Interface notes: an antibody Fv against a Bacteroidales DUF721 domain

The most distinctive residue of this site is a glycine, the only loop residue in a patch otherwise built from helices. The target is a DUF721 domain-containing protein from Bacteroidales, and the binder is an antibody Fv with a VH and a VL chain. Every structure here, and every gain, loss or tie, was computed, not measured. Numbering runs sequentially along each chain as shown, not by an antibody scheme.

Target: MRRQNTESIGAVITQFLREQGLEKPFLEHKVVEAWPRLLGTTVAHYTGKMEVRNGVLYVQIRSAALRSELFLCRFKLVEKLNAEVGAEVLTDIRLL

Starting design: VH: QVQLLQSGAELVRPGSSVKISCKASGYTFTDHNMHWVKQRPGQGLEWIGQINPKDGYIHYNGNFRDKATLTADKSSSTAYMHLSSLTSEDSAVYFCAREAEYGDDLDYWGQGTLVTVSA VL: DIQMTQSPASLSVSVGETVTITCRASENIIGGVIWYQQKQGKSPQLLVYATSNLADGVPSRFSGSGSGTQYSLKINSLQSEDFGSYYCQHYAFAQLTFGAGTKLEIK

The predicted pose of the binder on its target:
């Protein structure tokens, strides 16, 4: 049974980016894209600027109540974001 | 006014498949995620999955990943759910429901589509 | 996955009584709970969102409350049109979960 074409294309793209030194910025961008998909529209509405630096996702949350809720599950968030991207991009999240 | 109009009832045999449509009107189709919900006779609500019509991104309930396939057609403002390898356990009413723009609530629901799988 | 335990499963009550339905999450949830009403043979309708906000057109005899793992829907001075089934819902990590439902019947 052949694997899906999209998986094959994904592997080629990943190999190309690795050869060009661009894999890390690409995967970091995929993490930023995954955030609203995993957390839903309410959380996305309150999410401001996002940046990945040295394996840490920095994310502005404009609601203090929501920031506290997210803080309590931040390690589960790391696990879920990495799984969504398919790589161990993050080690921590900082809620600002 | 927002309306979700679903395709009519289906009577089908075990092992076959069915495709249910959900035609949206009264709002911008691509601005809201669309959800699908199963309700067996006399039972509660069971979430099947959601699709973002803007980019086609989908999340499934794991119990339905091998049962349901969600699609959306932006040009016709219609969401679809395909159910495969039908058994009697798939006999239910199936709803489409729109996600609110700034929330996780399902603010408008289709009228439901009855699927009956009969040997 | 977070499990929602809704209680009671059914309840027989008279018009004019006050009813409380509870929804307990297996762990703390983000963003609160949503409540739906479903009358026999009809589609569900949104009742409460974000724990305590009434949807448009919902009478003030309904109220939602809760935090952490414990959430409630209260109906003061029950009316005949309030009989039907009630479902809580939450969202966590791209998964939407309903409680098992509470059937509210006339005594």
């Amino acid at each position: 049974m052949r694997r899906q074409n999209t998986e094959s294309i994904g592997a080629v793209i990943t190999q190309f980016l690795r050869e060009q030194g661009l894999e890390k910025p690409f995967l970091e961008h995929k993490v930023v894209e995954a955030w609203p998909r995993l957390l839903g529209t309410t959380v996305a509405h309150y999410t401001g600027k996002m940046e990945v630096r040295n394996g840490v996702l920095y994310v502005q949350i404009r609601s203090a109540a929501l920031r506290s809720e997210l803080f309590l599950c931040r390690f589960k968030l790391v696990e879920k974001l990495n799984a969504e991207v398919g790589a161990e991009v993050l080690t921590d999240i900082r809620l600002l | 006014q927002v309306q979700l109009l679903q395709s009519g009832a289906e009577l089908v045999r075990p092992g076959s498949s069915v495709k249910i449509s959900c035609k949206a009107s009264g709002y911008t189709f691509t601005d809201h995620n669309m959800h699908w919900v199963k309700q067996r006779p006399g039972q509660g609500l069971e979430w099947i999955g959601q699709i973002n019509p803007k980019d086609g991104y989908i999340h499934y309930n794991g119990n339905f990943r091998d049962k349901a396939t969600l699609t959306a057609d932006k040009s016709s403002s219609t969401a679809y759910m395909h159910l495969s390898s039908l058994t009697s356990e798939d006999s239910a009413v199936y709803f489409c429901a729109r996600e609110a723009e700034y929330g996780d609530d399902l603010d408008y629901w289709g009228q439901g589509t009855l699927v009956t799988v009969s040997a | 996955d977070i499990q929602m335990t809704q209680s009671p499963a059914s309840l027989s009550v008279s018009v004019g009584e006050t009813v409380t339905i509870t929804c307990r999450a297996s762990e703390n949830i983000i963003g609160g709970v949503i409540w739906y009403q479903q009358k026999q043979g009809k589609s569900p309708q949104l009742l409460v969102y974000a724990t305590s906000n009434l949807a448009d057109g919902v009478p003030s005899r309904f109220s939602g409350s809760g935090s952490g793992t414990q959430y409630s829907l209260k109906i003061n001075s029950l009316q005949s049109e309030d009989f039907g089934s009630y479902y809580c819902q939450h969202y966590a990590f791209a998964q939407l979960t309903f409680g098992a439902g509470t059937k509210l019947e006339i005594k």

The glycine is target G40. In the starting model, VL Y91 packed against it and its neighbour L39. VH D55 formed a salt bridge with target R37, and VH Y57 and H59 lay against the same arginine. VH D104 hydrogen-bonded to T41 and T42. On the VL side, E27 paired with K76, I30 sat against E69, L70 and C73, and F93 covered K76, L77 and K80.

Variant 1 was VL G31N, in CDR-L1. It came out level with the starting design in the prediction, so the start remained the running best. The backbone of G31 had hydrogen-bonded to target E69. N31 lost that bond and rested on T42 instead, while VL Y91 lost its contact with L39. The new contact with T42 may have made up for what was lost.

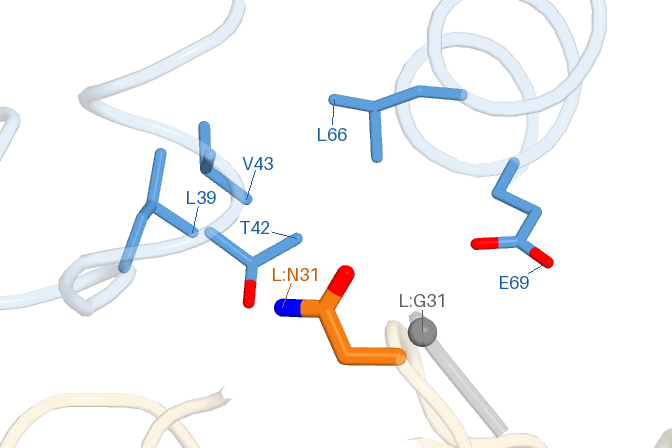
VL G31N, with the old side chain in gray, the new one in orange and target residues L39, T42, V43, L66 and E69 in blue. Only one of the repeated predictions is pictured each time, with dashes for its possible hydrogen bonds; a bond that most other predictions lack is treated as absent in the text.

Variant 2 was VH Y57F, in CDR-H2. The prediction could not separate it from the running best, which stayed as it was. Y57 had packed on R37 and hydrogen-bonded to E84. F57 kept the first contact but, with no hydroxyl, could not keep the second, and the nearby D55–R37 salt bridge was also lost in the model. The tie suggests that the tyrosine hydroxyl counted for little here.

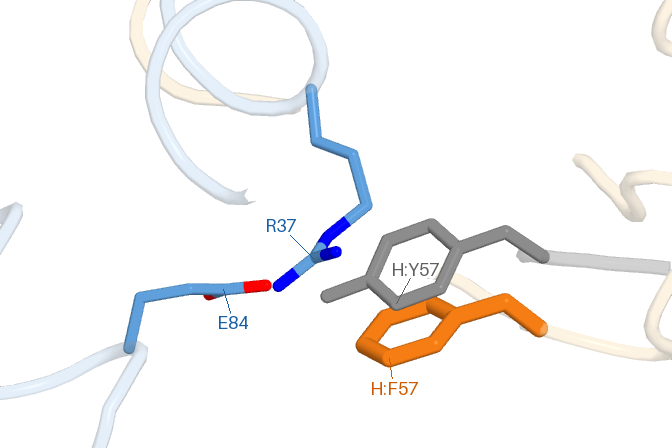
VH Y57F beside target residues R37 and E84.

Variant 3 was VH Y57W, at the same CDR-H2 position. It came out far ahead in the prediction and became the running best. W57 still packed on R37 and hydrogen-bonded to E84, as Y57 had. Elsewhere, VH Y102 reached T42 and D104 gained contacts with T41, while H59 lost R37 and E99 lost its hydrogen bond to T41. Because Y57F had tied, the larger aromatic surface of tryptophan is a likelier reason than the hydrogen bond, though the contacts do not fully account for so large a gain.

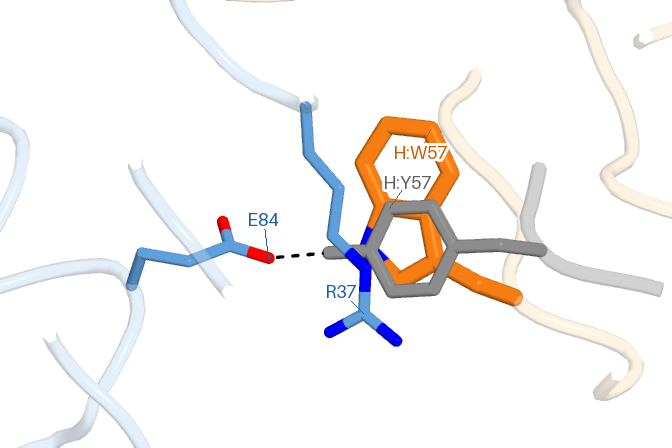
VH Y57W beside target residues R37 and E84.

Variant 4 was VL F93I, in CDR-L3. It fell far behind in the prediction and was dropped. F93 had packed on K76, L77 and K80, with a hydrogen bond between its backbone and that of L38. The model could not place I93 reliably, so its contacts cannot be compared. A plausible reason is that isoleucine has no flat aromatic ring to spread over this helix.

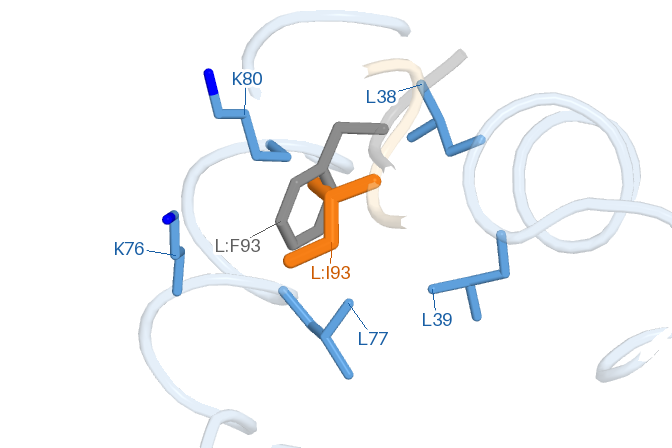
VL F93I, with target residues L38, L39, K76, L77 and K80.

Variant 5 was VL I30V, in CDR-L1. It came out level in the prediction, and the running best did not change. I30 had packed on E69, L70 and C73; V30 kept the first two and lost C73. Valine is one carbon smaller but just as greasy, which probably explains why so little changed.

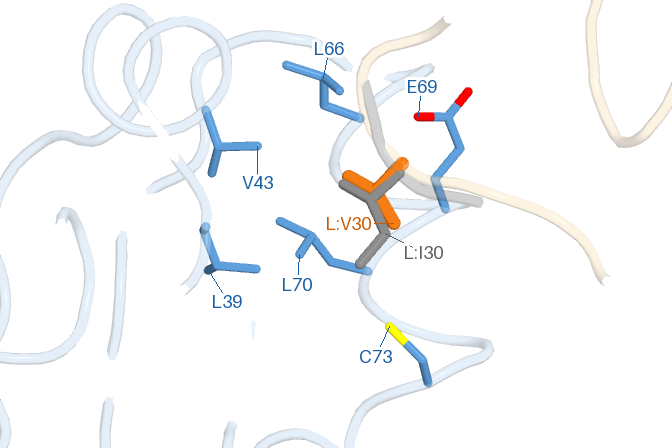
VL I30V among target residues L39, V43, L66, E69, L70 and C73.

Variant 6 was VL F93W, back at the CDR-L3 position. It came out plainly ahead in the prediction and became the running best, now carrying VH W57 and VL W93. W93 kept the backbone hydrogen bond to L38 and the packing on K76, L77 and K80, and added L39 and C73. The wider ring system probably covered more of the target's nonpolar surface.

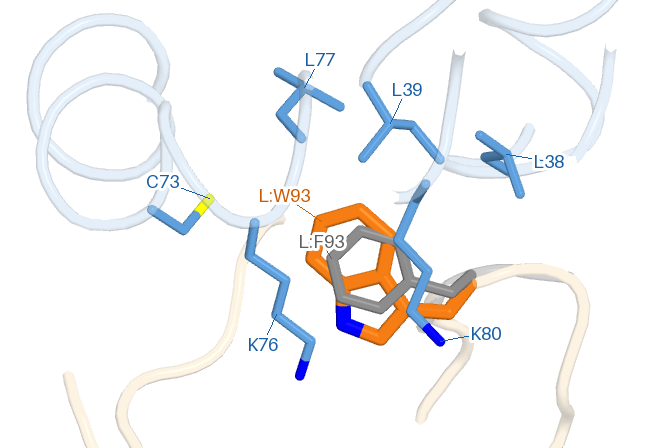
VL F93W over target residues L38, L39, C73, K76, L77 and K80.

Variant 7 was VL G31D, in CDR-L1. It landed far behind in the prediction and was not kept. As with asparagine, the backbone hydrogen bond to E69 gave way to packing on T42, and this time VL I30 also lost E69. Asparagine is similar in size and had tied, so the likely culprit is the negative charge, placed near the target's own acidic E69.

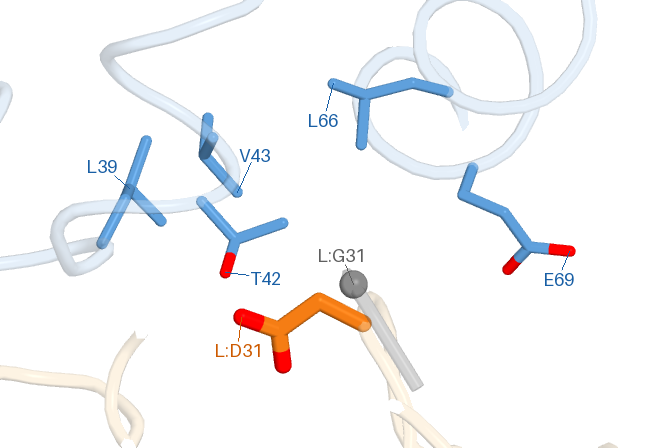
VL G31D, shown with target residues L39, T42, V43, L66 and E69.

Variant 8 was VH D104E, in CDR-H3. It came out behind in the prediction, and the running best stood. D104 had packed on G40 and bonded to T41 and T42 through both its backbone and its side chain. E104 kept G40 and most of the side-chain bonds, but lost the backbone bond to T41 and the one to that residue's side chain. VH W57 also lost its bond to E84, and VL A94 its packing on L38. The charge was unchanged, so the extra length of glutamate is the probable cause.

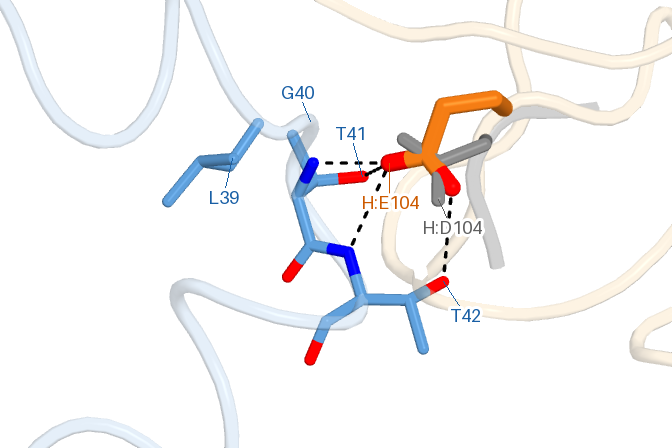
VH D104E at target residues L39, G40, T41 and T42.

Variant 9 was VH E99K, also in CDR-H3. The prediction called it even, and it was not carried forward. E99 had made only marginal contact with T41, whereas K99 hydrogen-bonded to it and VH W57 packed on E84. Against that, VH Y102 lost H45, VL E27 lost its salt bridge with K76, and VL G31 lost its bond to E69. Gains and losses may simply have balanced.

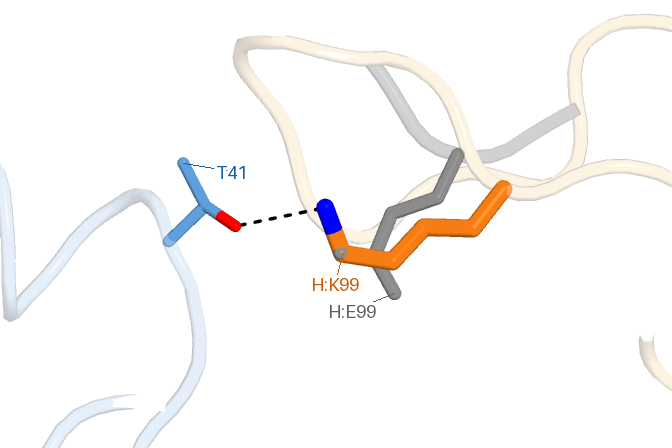
VH E99K next to target residue T41.

Variant 10 was VL Y91T, in CDR-L3. It came out level in the prediction, leaving the running best in place. The side chain of Y91 had hydrogen-bonded to the backbone of R37 and packed on L39 and G40; T91 held no lasting contact with the target. VH W57 also lost its bond to E84, while VH E99 regained one to T41 and VL W93 picked up L38. These shifts may have offset the loss of the tyrosine.

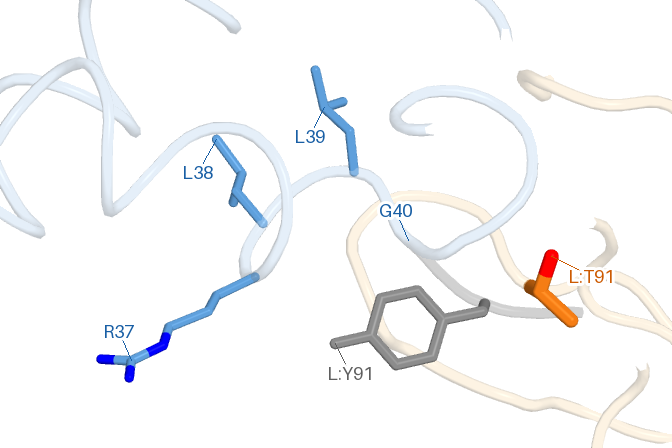
VL Y91T near target residues R37, L38, L39 and G40.

Variant 11 was VL G31E, in CDR-L1. It finished far behind in the prediction and was discarded. E31 lost the backbone bond to E69 but packed on G40, T42 and V43 and hydrogen-bonded to the backbone of V43. VL I30 lost E69 and C73, and VH D104 lost a bond to T42. More contacts at the position itself did not help, which again points to negative charge near E69 as the likely problem.

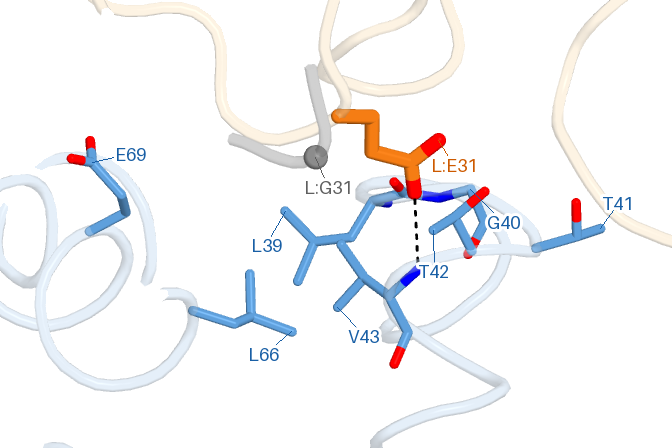
VL G31E with target residues L39, G40, T41, T42, V43, L66 and E69.

Variant 12 was VL Y91K, in CDR-L3. It came out behind in the prediction, so the running best was retained. K91 made no lasting contact with the target, giving up the tyrosine's bond to R37 and its packing on L39 and G40. VH W57 lost E84 and VL A94 lost L38. T91 had lost the same direct contacts and tied, so lysine's positive charge, close to R37, may be what made the difference.

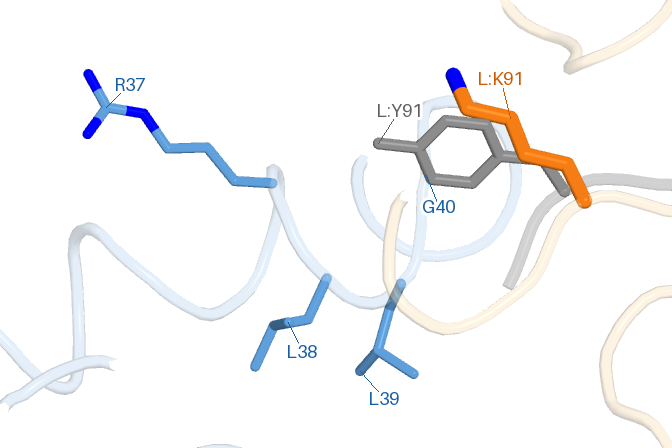
VL Y91K near target residues R37, L38, L39 and G40.

Variant 13 was VH D31S, in CDR-H1. It was a tie in the prediction, and nothing was carried forward. Neither D31 nor S31 had a lasting contact with the target; the one recorded change was a new backbone hydrogen bond from VH G103 to T42. A position this far from the target would be expected to matter little.

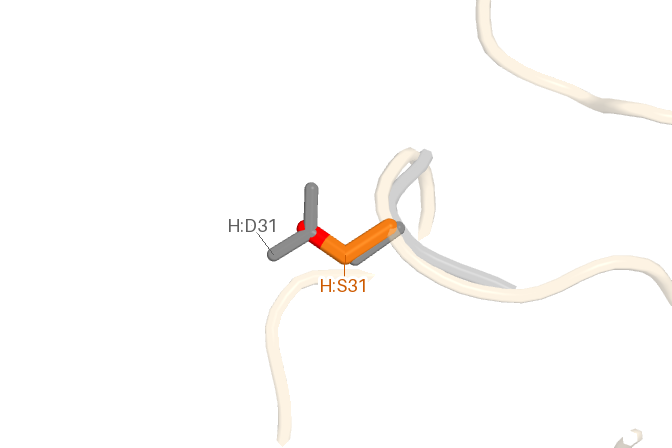
VH D31S, with no target residue close enough to be drawn.

Variant 14 was VH E99L, in CDR-H3. It came out plainly ahead in the prediction and became the running best. Where E99 had made only marginal contact, L99 packed on T41. VH Y102 also packed on Y46 and the backbone of G103 bonded to T42, while VL W93 lost C73. A nonpolar side chain probably suits this spot, since leucine can pack against the threonine's methyl group.

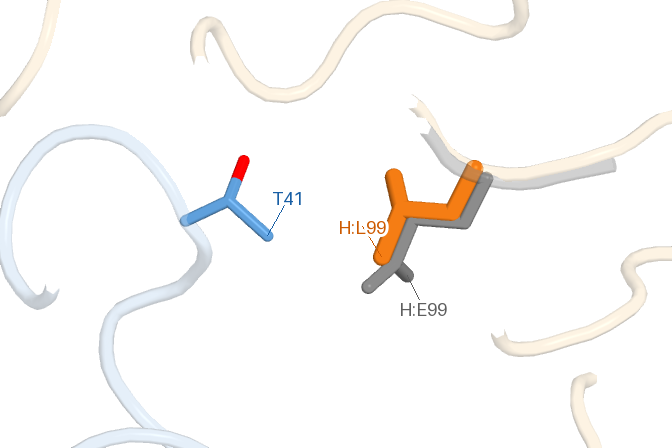
VH E99L next to target residue T41.

Variant 15 was VH N52D, in CDR-H2. It drew level in the prediction without replacing the running best. N52 had no lasting contact with the target, whereas D52 formed a salt bridge with R37. VH W57 also packed on E84, but Y102 lost Y46 and D55 came near the like-charged E33. R37 was already paired with D55, so a second acid may have had little to add.

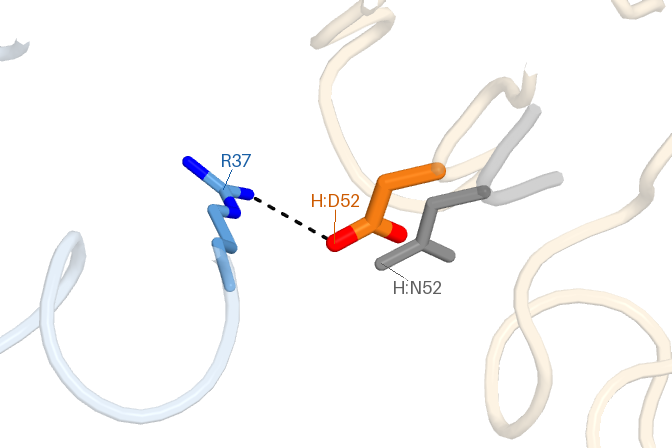
VH N52D beside target residue R37.

Variant 16 was VL Y91P, in CDR-L3. It came out behind in the prediction and was dropped. P91 made no lasting contact with the target, so the bond to R37 and the packing on L39 and G40 were lost. T91 had lost them too and tied, so the contacts do not explain why proline did worse.

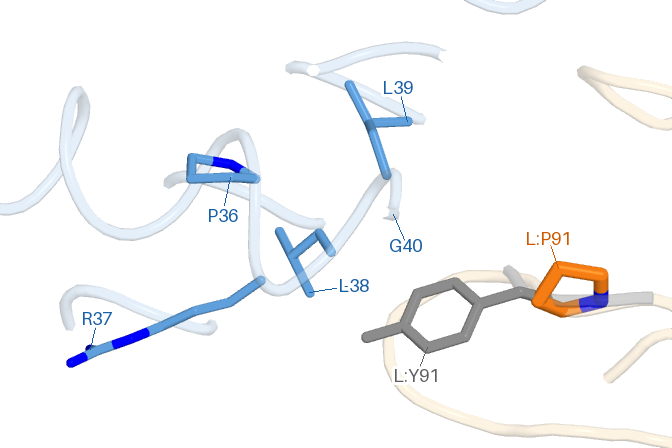
VL Y91P near target residues P36, R37, L38, L39 and G40.

The overall best was therefore the running best set by variant 14, which carries VH Y57W/E99L and VL F93W. It came out far ahead of the starting design in the prediction, with a confidently modelled interface. Whether it binds in reality is unknown.

Final design: VH: QVQLLQSGAELVRPGSSVKISCKASGYTFTDHNMHWVKQRPGQGLEWIGQINPKDGWIHYNGNFRDKATLTADKSSSTAYMHLSSLTSEDSAVYFCARLAEYGDDLDYWGQGTLVTVSA VL: DIQMTQSPASLSVSVGETVTITCRASENIIGGVIWYQQKQGKSPQLLVYATSNLADGVPSRFSGSGSGTQYSLKINSLQSEDFGSYYCQHYAWAQLTFGAGTKLEIK

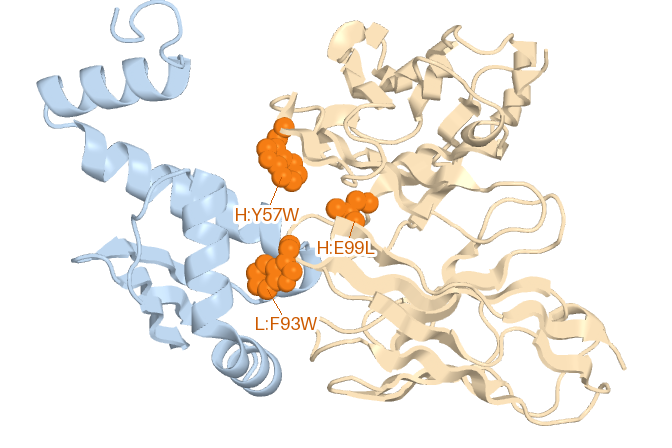
The whole final complex, with the target in pale blue, the binder in pale orange, and VH W57, VH L99 and VL W93 as orange spheres.

What this target wants from a binder

The predictions favor large aromatic side chains at two positions. At VH 57, over R37 and E84, tryptophan beat tyrosine, while phenylalanine only matched it. At VL 93, over L77 and its flanking lysines, tryptophan beat phenylalanine and isoleucine did badly. At VH 99, beside T41, they favor nonpolar leucine; lysine was no better than glutamate.

Around the G40 loop, they favor aspartate at VH 104, where its bonds to T41 and T42 seem to depend on its shorter length. At VL 91, tyrosine is the natural choice and threonine was tolerated, but lysine and proline are best avoided. VL 31, near E69, should stay small and uncharged: glycine and asparagine tied, while both acids fared very badly. VL 30 accepted either isoleucine or valine.

VH D55 and VL E27 pair with R37 and K76 in the final model. Neither was substituted, and each salt bridge was lost in a variant that still tied, so their weight remains uncertain. Changes at VH 31 and VH 52 made no predicted difference, even when the latter added a salt bridge. Overall, the predictions favor broad aromatic and nonpolar cover, with acids kept away from E69.